Biochemist: A lysine on a loop of our target, a DUF4649 family protein, meets both CDR1 and CDR3 of the starting nanobody.

The target sequence is: MLNIYYQVAEDAKPMEKEYGSVNEFLQGQYLEVPPLQDHFKVIKATIDGEEVTLKDQTIGGLFNLLNK

The starting nanobody is: AVQLQASGGGFVQPGGSLRLSCAASGFISDIDMMGWFRQAPGKEREFVSAIFLKFNIEYYADSVKGRFTISRDNSKNTVYLQMNSLRAEDTATYYCAALDPDSYSYINPEDYPYWGQGTQVTVSS

Folding the sequences together gives this model.
């Protein structure tokens, strides 16, 4: 289970998106209109409750990290 | 309903410090952010700082970054604003406010459903 806490803009309240799996997130980001835009800031991401360490704190950075 | 009580205002010289407190009570499970706004006479209420309660993520207006620190006592539903290096332009009535899950922006005062009474901060030599 992948949980993502993100902001759509610097002045927007933090939001949460949950995926049943990492693969579900990756498949969603390949869509013509992805559920989450690459530039959204990632506050925190967890896989089965364990925090993911990101160098690039964006949805795009999370995708690149997990898409391997 | 949520009740907010702000305190800690006062008179201080430029360069001085003050610490504001905001205690939340009532249905506090209905709030996910608490923040501070301020209003000087003849001006609109402006964003100062806010904290996202789930992860204690801090947000600051550019005018106060590096000088003000928002924090939270996890054992109490109390948020603090430590104000250092105070300037004359920080003189205002300071208001504590809280957002619920239905709110969209933490910077817009009109998005906040819950407000406390103001506490006056005066910075003058």
């Amino acid at each position: 289970m992948l949980n993502i806490y993100y902001q759509v803009a610097e002045d927007a309240k933090p939001m949460e998106k949950e995926y049943g799996s990492v693969n579900e997130f990756l498949q969603g980001q390949y869509l013509e209109v992805p559920p989450l835009q690459d530039h959204f800031k990632v506050i925190k991401a967890t896989i089965d409750g364990e925090e993911v360490t990101l160098k690039d704190q964006t949805i795009g950075g999370l995708f690149n990290l997990l898409n391997k | 309903a949520v009740q907010l009580q702000a305190s800690g205002g006062g008179f201080v010289q430029p360069g001085g410090s003050l610490r504001l407190s905001c205690a939340a009570s009532g249905f506090i499970s209905d709030i996910d952010m608490m923040g501070w706004f301020r209003q000087a006479p003849g001006k609109e209420r402006e964003f100062v700082s806010a904290i996202f309660l789930k992860f204690n993520i801090e947000y600051y207006a550019d005018s106060v970054k590096g000088r003000f620190t928002i924090s939270r006592d996890n054992s109490k539903n109390t948020v603090y604003l430590q104000m250092n290096s105070l300037r004359a332009e920080d003189t205002a009535t300071y208001y504590c406010a809280a957002l619920d899950p239905d709110s969209y922006s933490y910077i817009n005062p009109e998005d906040y459903p819950y407000w406390g009474q103001g506490t006056q901060v005066t910075v003058s030599s």

Numbering runs sequentially along each chain, not by an antibody scheme. What surrounds that lysine?

Structural biologist: It is target K13, in a loop that includes E10, D11, A12 and P14. CDR3 lies along this loop, while CDR2 reaches the target strands bearing Y5, Q7, I43 and K44. All structures and binding outcomes here are computed, not measured.

Biochemist: In the first round, does the nanobody with F55→Y + Y106→V bind less or more avidly than the starting design?

Structural biologist: Less avidly, by prediction, so neither mutation is kept. Binder F55 rests against target Y5 and K44, while Y106 covers target E10, D11 and A12 and hydrogen-bonds to the E10 backbone. Valine lacks that reach and the hydroxyl, but the variant cannot be placed reliably, and either mutation could be responsible.

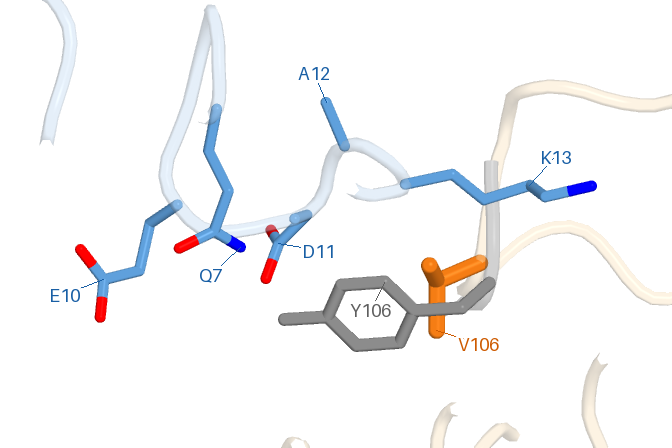
Y106→V near target E10, D11 and A12, with the old side chain gray, the new one orange and target residues blue. Here and below, any dashes link polar atoms that lie close in one sampled model; the discussion ignores those that don't recur across predictions.

Biochemist: Is F55→L expected to increase affinity?

Structural biologist: Yes, an increase is expected, and this becomes the current lead. Leucine keeps the CDR2 contact with target Y5 but gives up the one with K44. A smaller hydrophobic group may settle more easily against these strands, though the contacts alone don't explain the gain.

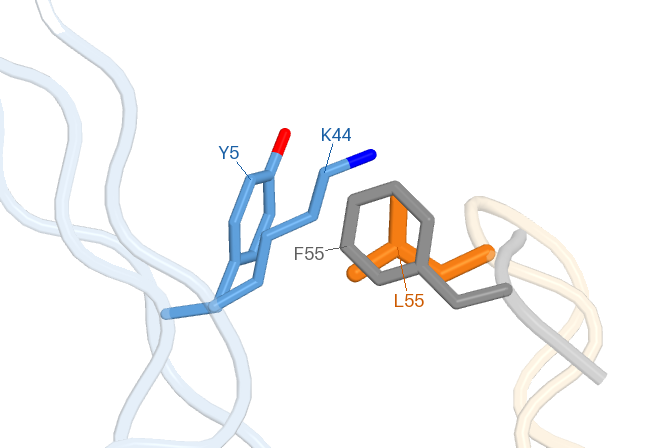
F55→L beside target Y5 and K44.

Biochemist: What is the expected outcome of Y104→W in CDR3?

Structural biologist: Probably unchanged binding, so tyrosine stays. It touches target V8 and A12, whereas tryptophan touches only V8. Both make the same main-chain hydrogen bond with target K13, which may matter more than the choice of ring.

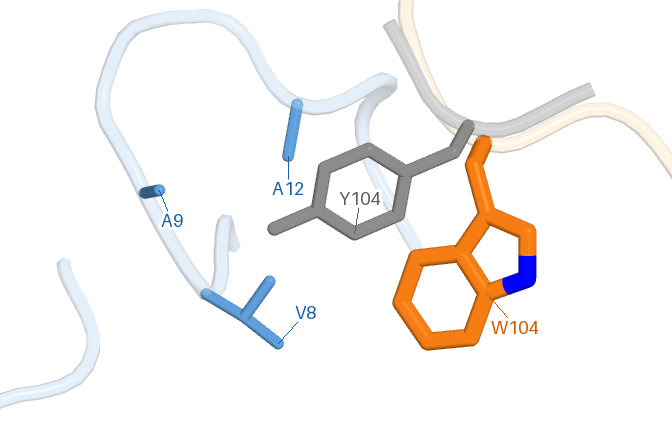
Y104→W beside target V8, A9 and A12.

Biochemist: Does K54→R make this a better binder?

Structural biologist: No, it is predicted to be about the same, and lysine remains. Either side chain lies against target Y5 and forms a salt bridge with target E16, suggesting that both long, positive residues can do this CDR2 job.

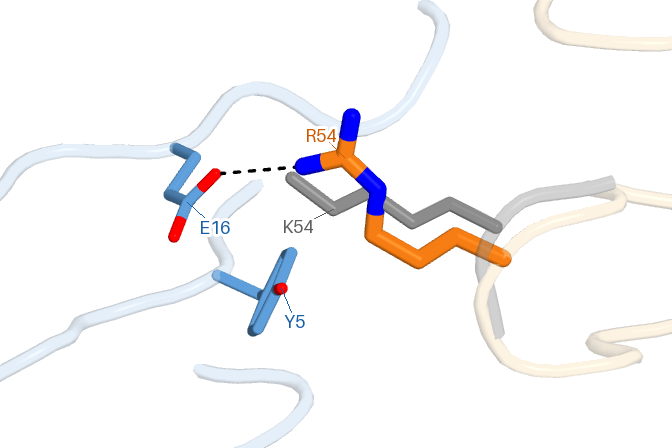
K54→R with target Y5 and E16.

Biochemist: Does the Y59→I variant bind less or more avidly than the current lead?

Structural biologist: Far less avidly, the prediction says, and it is dropped. Binder Y59, in CDR2, hydrogen-bonds to target Q7 and sits against Q7 and P14. Isoleucine is shorter and has no polar group, a plausible cause, although no trustworthy complex emerges to show its contacts.

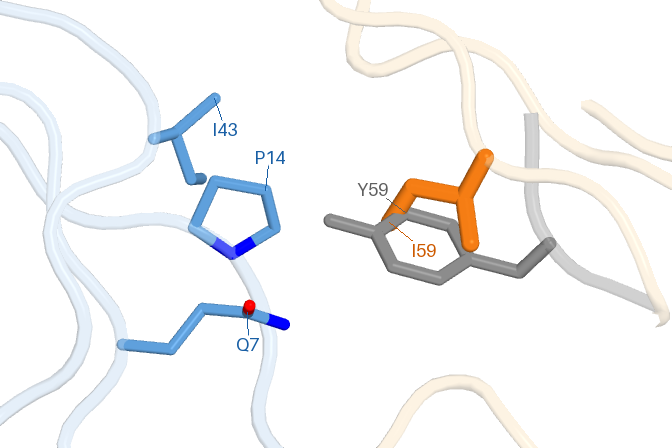
Y59→I near target Q7, P14 and I43.

Biochemist: Should we expect M33→V + S103→E to raise affinity?

Structural biologist: No, a large decrease is expected, so the lead stands. M33 in CDR1 leans on target K13, which S103 in CDR3 only grazes. Valine may be too short, or glutamate may crowd the loop, but the variant's placement is too uncertain to tell.

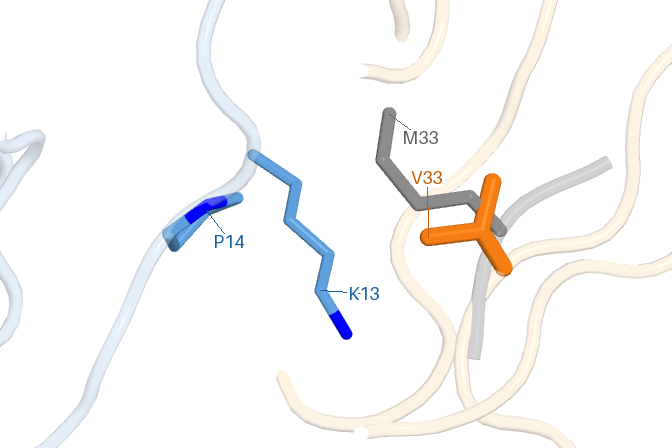
M33→V beside target K13 and P14.

Biochemist: What outcome is predicted for I57→Y + S105→Y?

Structural biologist: Probably improved binding, and both join the lead. At binder position 57, tyrosine preserves the contact with target I43 and adds a hydrogen bond to target K41. At 105, serine's hydrogen bond to the target D11 backbone gives way to a ring lying across D11 and A12. Broader coverage may help, but the credit belongs to the pair.

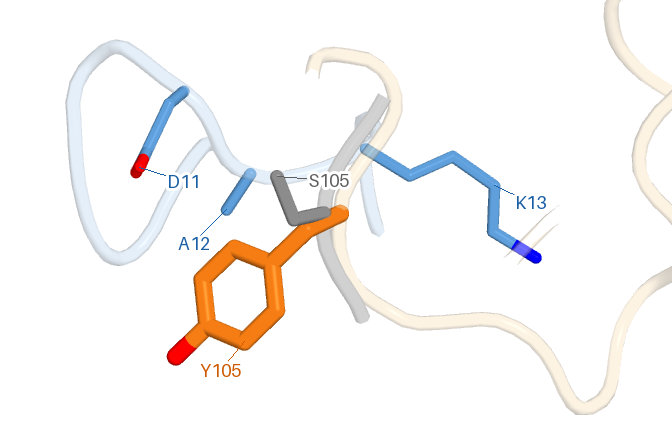
S105→Y alongside target D11, A12 and K13.

Biochemist: Does Y57→L + Y105→S make a better binder?

Structural biologist: No, a worse one in the model, so both tyrosines stay. Leucine still meets target I43 but cannot hydrogen-bond to K41, and serine trades the ring's packing for its old backbone bond. Binder Y104 gains contact with target A12, but Y59 leaves target Q7 and L55 leaves target K44. The tyrosine pair may therefore also help seat other residues.

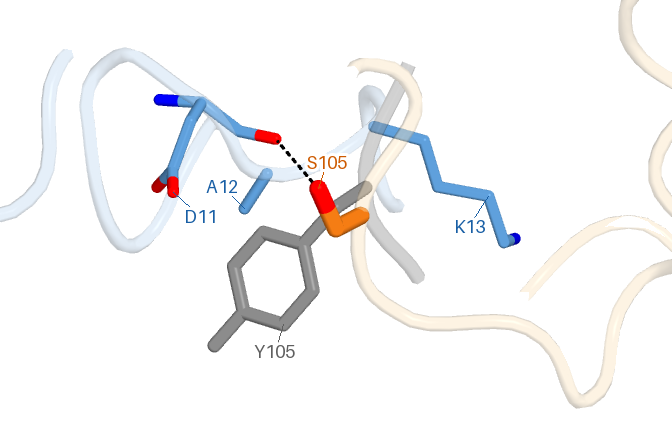
Y105→S alongside target D11, A12 and K13.

Biochemist: With L55→T + Y105→M, is binding less or more avid?

Structural biologist: Less avid, as computed, and neither is kept. In the current lead, L55 touches target Y5, I43 and K44. The smaller, more polar threonine misses I43, and binder K54 loses a hydrogen bond it now has to target Y5. Methionine still covers target D11 and A12, though perhaps less well than a flat ring. Their effects cannot be separated.

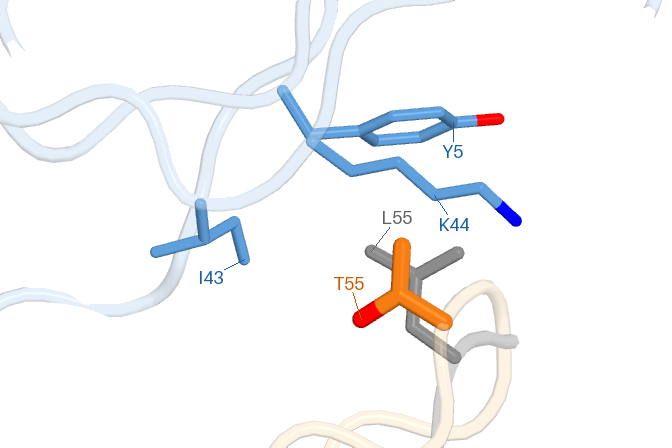
L55→T among target Y5, I43 and K44.

Biochemist: Is F52→W expected to increase affinity?

Structural biologist: No, a decrease is expected, and phenylalanine stays. Both rings at this CDR2 position contact target Y5 and P14, but with tryptophan, binder K54 loses its hydrogen bond to Y5. The extra bulk may nudge that neighbour out of line.

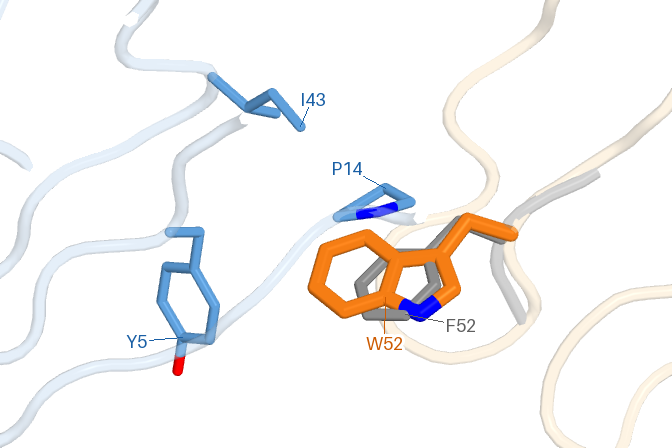
F52→W near target Y5, P14 and I43.

Biochemist: What should we expect from K54→M + S103→D?

Structural biologist: Probably diminished binding, so the lead is unchanged. Methionine still lies against target Y5 but, lacking lysine's charged amine, forfeits the hydrogen bond to Y5 and the salt bridge with target E16. Aspartate retains the backbone hydrogen bond that binder residue 103 makes to target K13. The missing amine is a likely cause, though aspartate may contribute.

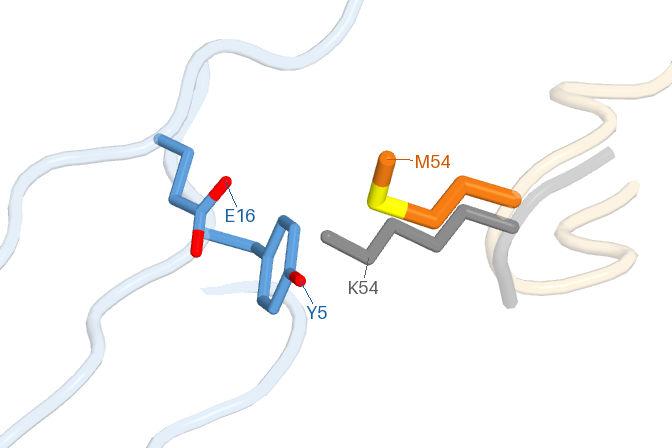
K54→M with target Y5 and E16.

Biochemist: Does K54→P + Y57→E improve the binder?

Structural biologist: No, it is predicted to be far worse, and is discarded. Proline hardly reaches target Y5, and glutamate only brushes target I43. The polar links from these positions to target Y5, E16 and K41 disappear, as does binder Y59's hydrogen bond to Q7. A new contact between binder F52 and target K13 apparently cannot offset so much disruption of CDR2.

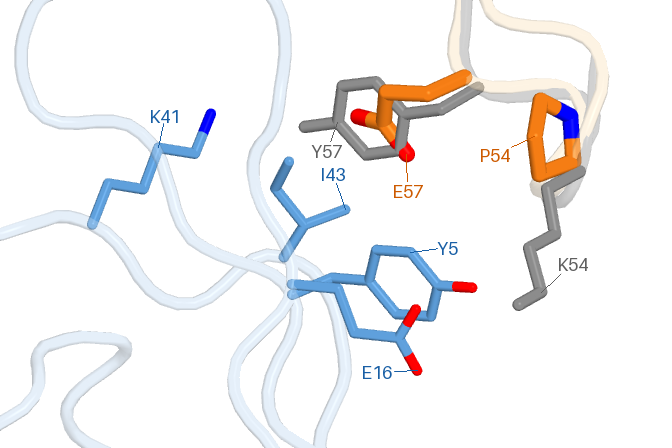
K54→P + Y57→E with target Y5, E16, K41 and I43.

Biochemist: Would Y57→R + Y59→D bind less or more avidly than the current lead?

Structural biologist: Much less avidly, by prediction, so the tyrosines remain. Arginine stays against target I43 and hydrogen-bonds to Q7 instead of K41, while the short aspartate finds no lasting contact, abandoning target Q7 and P14. Binder Y104 and Y106 pick up target M15 and K13, respectively, but K54's hydrogen bond to target Y5 goes, along with L55's contact with K44 and Y105's with D11. That suggests a shift across the interface.

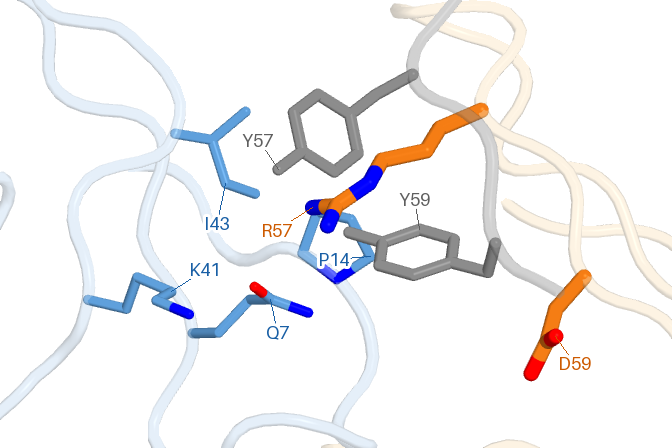
Y57→R + Y59→D with target Q7, P14, K41 and I43.

Biochemist: Is S103→G expected to raise affinity?

Structural biologist: Yes, a rise is expected, and glycine enters the lead. The hydrogen bond to target K13 comes from the binder's backbone, so it survives removal of the side chain. Binder D32 stops packing against K13 but keeps its salt bridge. No new contact explains the gain; perhaps glycine lets CDR3 turn with less strain.

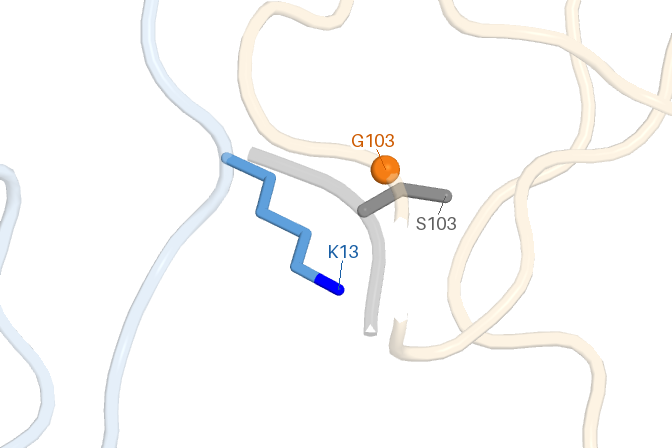
S103→G next to target K13.

Biochemist: What is the expected outcome of Y59→R?

Structural biologist: Probably weaker binding, so it is not adopted. Arginine exchanges tyrosine's contacts with target Q7 and P14 for a salt bridge with target E10, bringing its positive charge close to target K41. Binder Y57 takes over Q7 and D32 regains packing against K13, while L55 loses target I43. Repulsion and the missing ring may outweigh the new bridge.

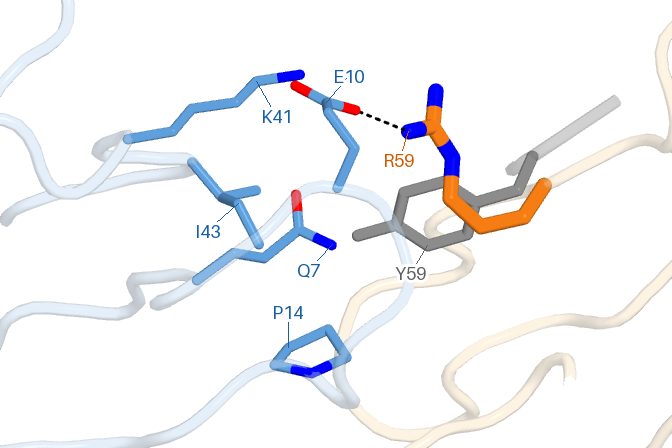
Y59→R among target Q7, E10, P14 and K41.

Biochemist: Does Y106→H make a better binder?

Structural biologist: No, a far worse one is predicted, and tyrosine stays. Binder Y106 spans target E10, D11 and A12, hydrogen-bonds to the E10 backbone and pairs its own backbone with that of D11. The histidine variant yields no dependable binding arrangement. I infer that a smaller aromatic ring is not enough, and that tyrosine's size, hydroxyl or both matter.

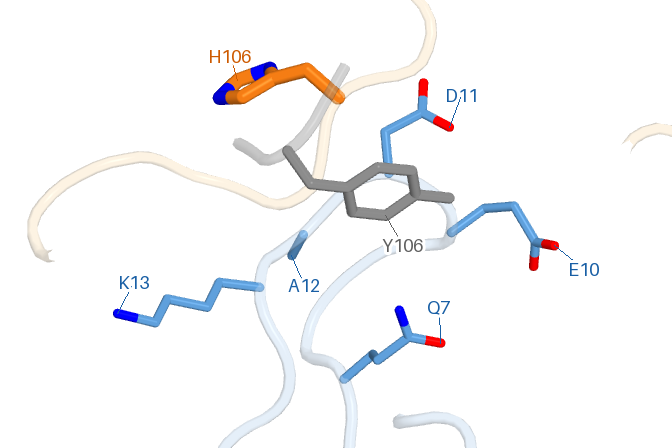
Y106→H near target E10, D11 and A12.

Biochemist: Is binding less or more avid with F52→L + Y105→Q?

Structural biologist: Far less avid in the model, so neither carries forward. Leucine keeps target P14 but loses Y5. Glutamine touches and hydrogen-bonds to target D11 but loses A12. Each replaces a ring that spanned neighbouring target residues, which may explain the drop without telling us which costs more.

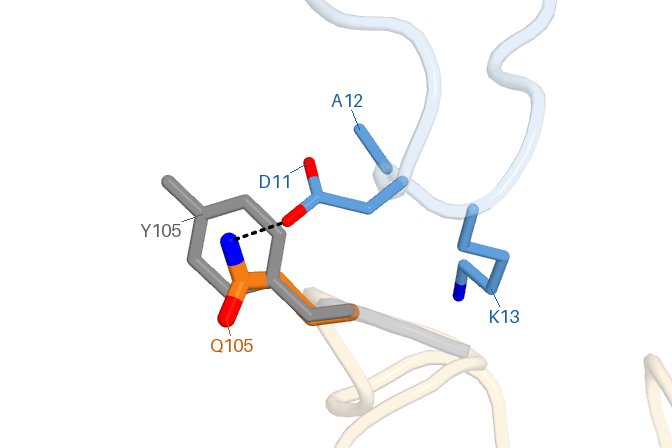
Y105→Q alongside target D11, A12 and K13.

Biochemist: Should F52→Y increase affinity?

Structural biologist: No, little change is expected, and phenylalanine is retained. Tyrosine keeps target P14 and loses Y5, with no hydrogen bond to the target from its hydroxyl. So the Y5 contact seems dispensable here, at least while a ring of similar size remains.

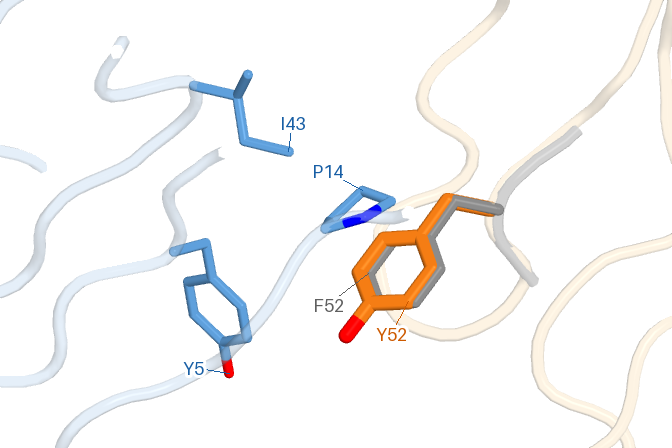
F52→Y near target Y5, P14 and I43.

Biochemist: What is predicted for D32→E + I107→T?

Structural biologist: Probably improved binding, and both are kept. Glutamate in CDR1 maintains the salt bridge with target K13, and threonine in CDR3 touches target D11 as isoleucine does. Those unchanged contacts don't explain the gain. A longer acid may reach the lysine more comfortably, or a small polar residue may better suit the aspartate.

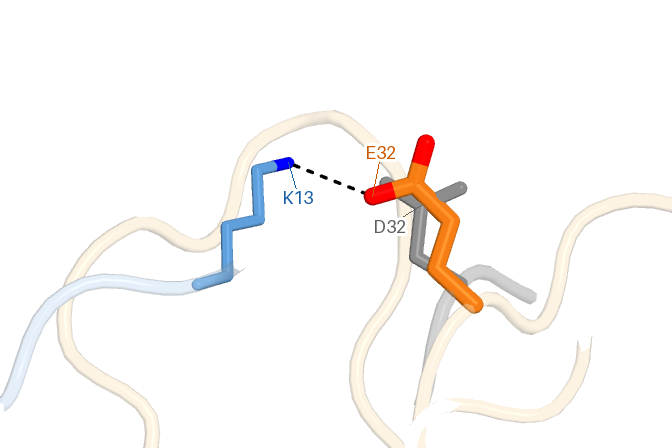
D32→E next to target K13.

Biochemist: Which design comes out best overall?

Structural biologist: The one carrying D32→E + F55→L + I57→Y + S103→G + S105→Y + I107→T. Its interface is confidently modelled, and it is predicted to bind far better than the start.

Its sequence is: AVQLQASGGGFVQPGGSLRLSCAASGFISDIEMMGWFRQAPGKEREFVSAIFLKLNYEYYADSVKGRFTISRDNSKNTVYLQMNSLRAEDTATYYCAALDPDGYYYTNPEDYPYWGQGTQVTVSS

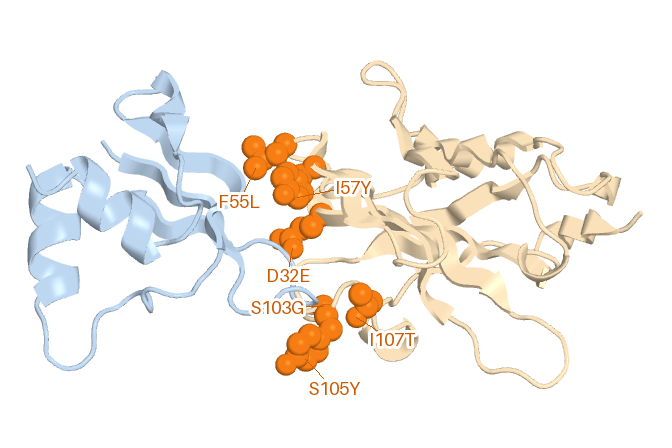
The whole final complex, with the target pale blue, the binder pale orange and side chains that differ from the start as orange spheres.

Biochemist: So what does this target want from a binder?

Structural biologist: The predictions favor surrounding target K13 with an acid at binder position 32, methionine at 33 and CDR3 backbone hydrogen bonds, with glycine at 103. Along target E10 to A12, they favor tyrosine at 106 especially. Tyrosine at 105 and threonine at 107 also fit, although they, like E32 and Y57, arrive in paired mutations. Position 104 accepts tyrosine or tryptophan.

In CDR2, they favor phenylalanine or tyrosine at 52, a long positive residue at 54 facing target E16, leucine at 55 against target Y5, and tyrosine at 59 for target Q7 and P14. Tyrosine at 57 covers target I43, though its hydrogen bond to K41 is absent from the final model.

They disfavor tryptophan at 52, replacing the tyrosines at 59 or 106, and combinations that remove the charge at 54 or the rings at 57 or 105. Near target Q7 and K41, a tyrosine that both packs and hydrogen-bonds is predicted to serve better than an arginine offering a new salt bridge.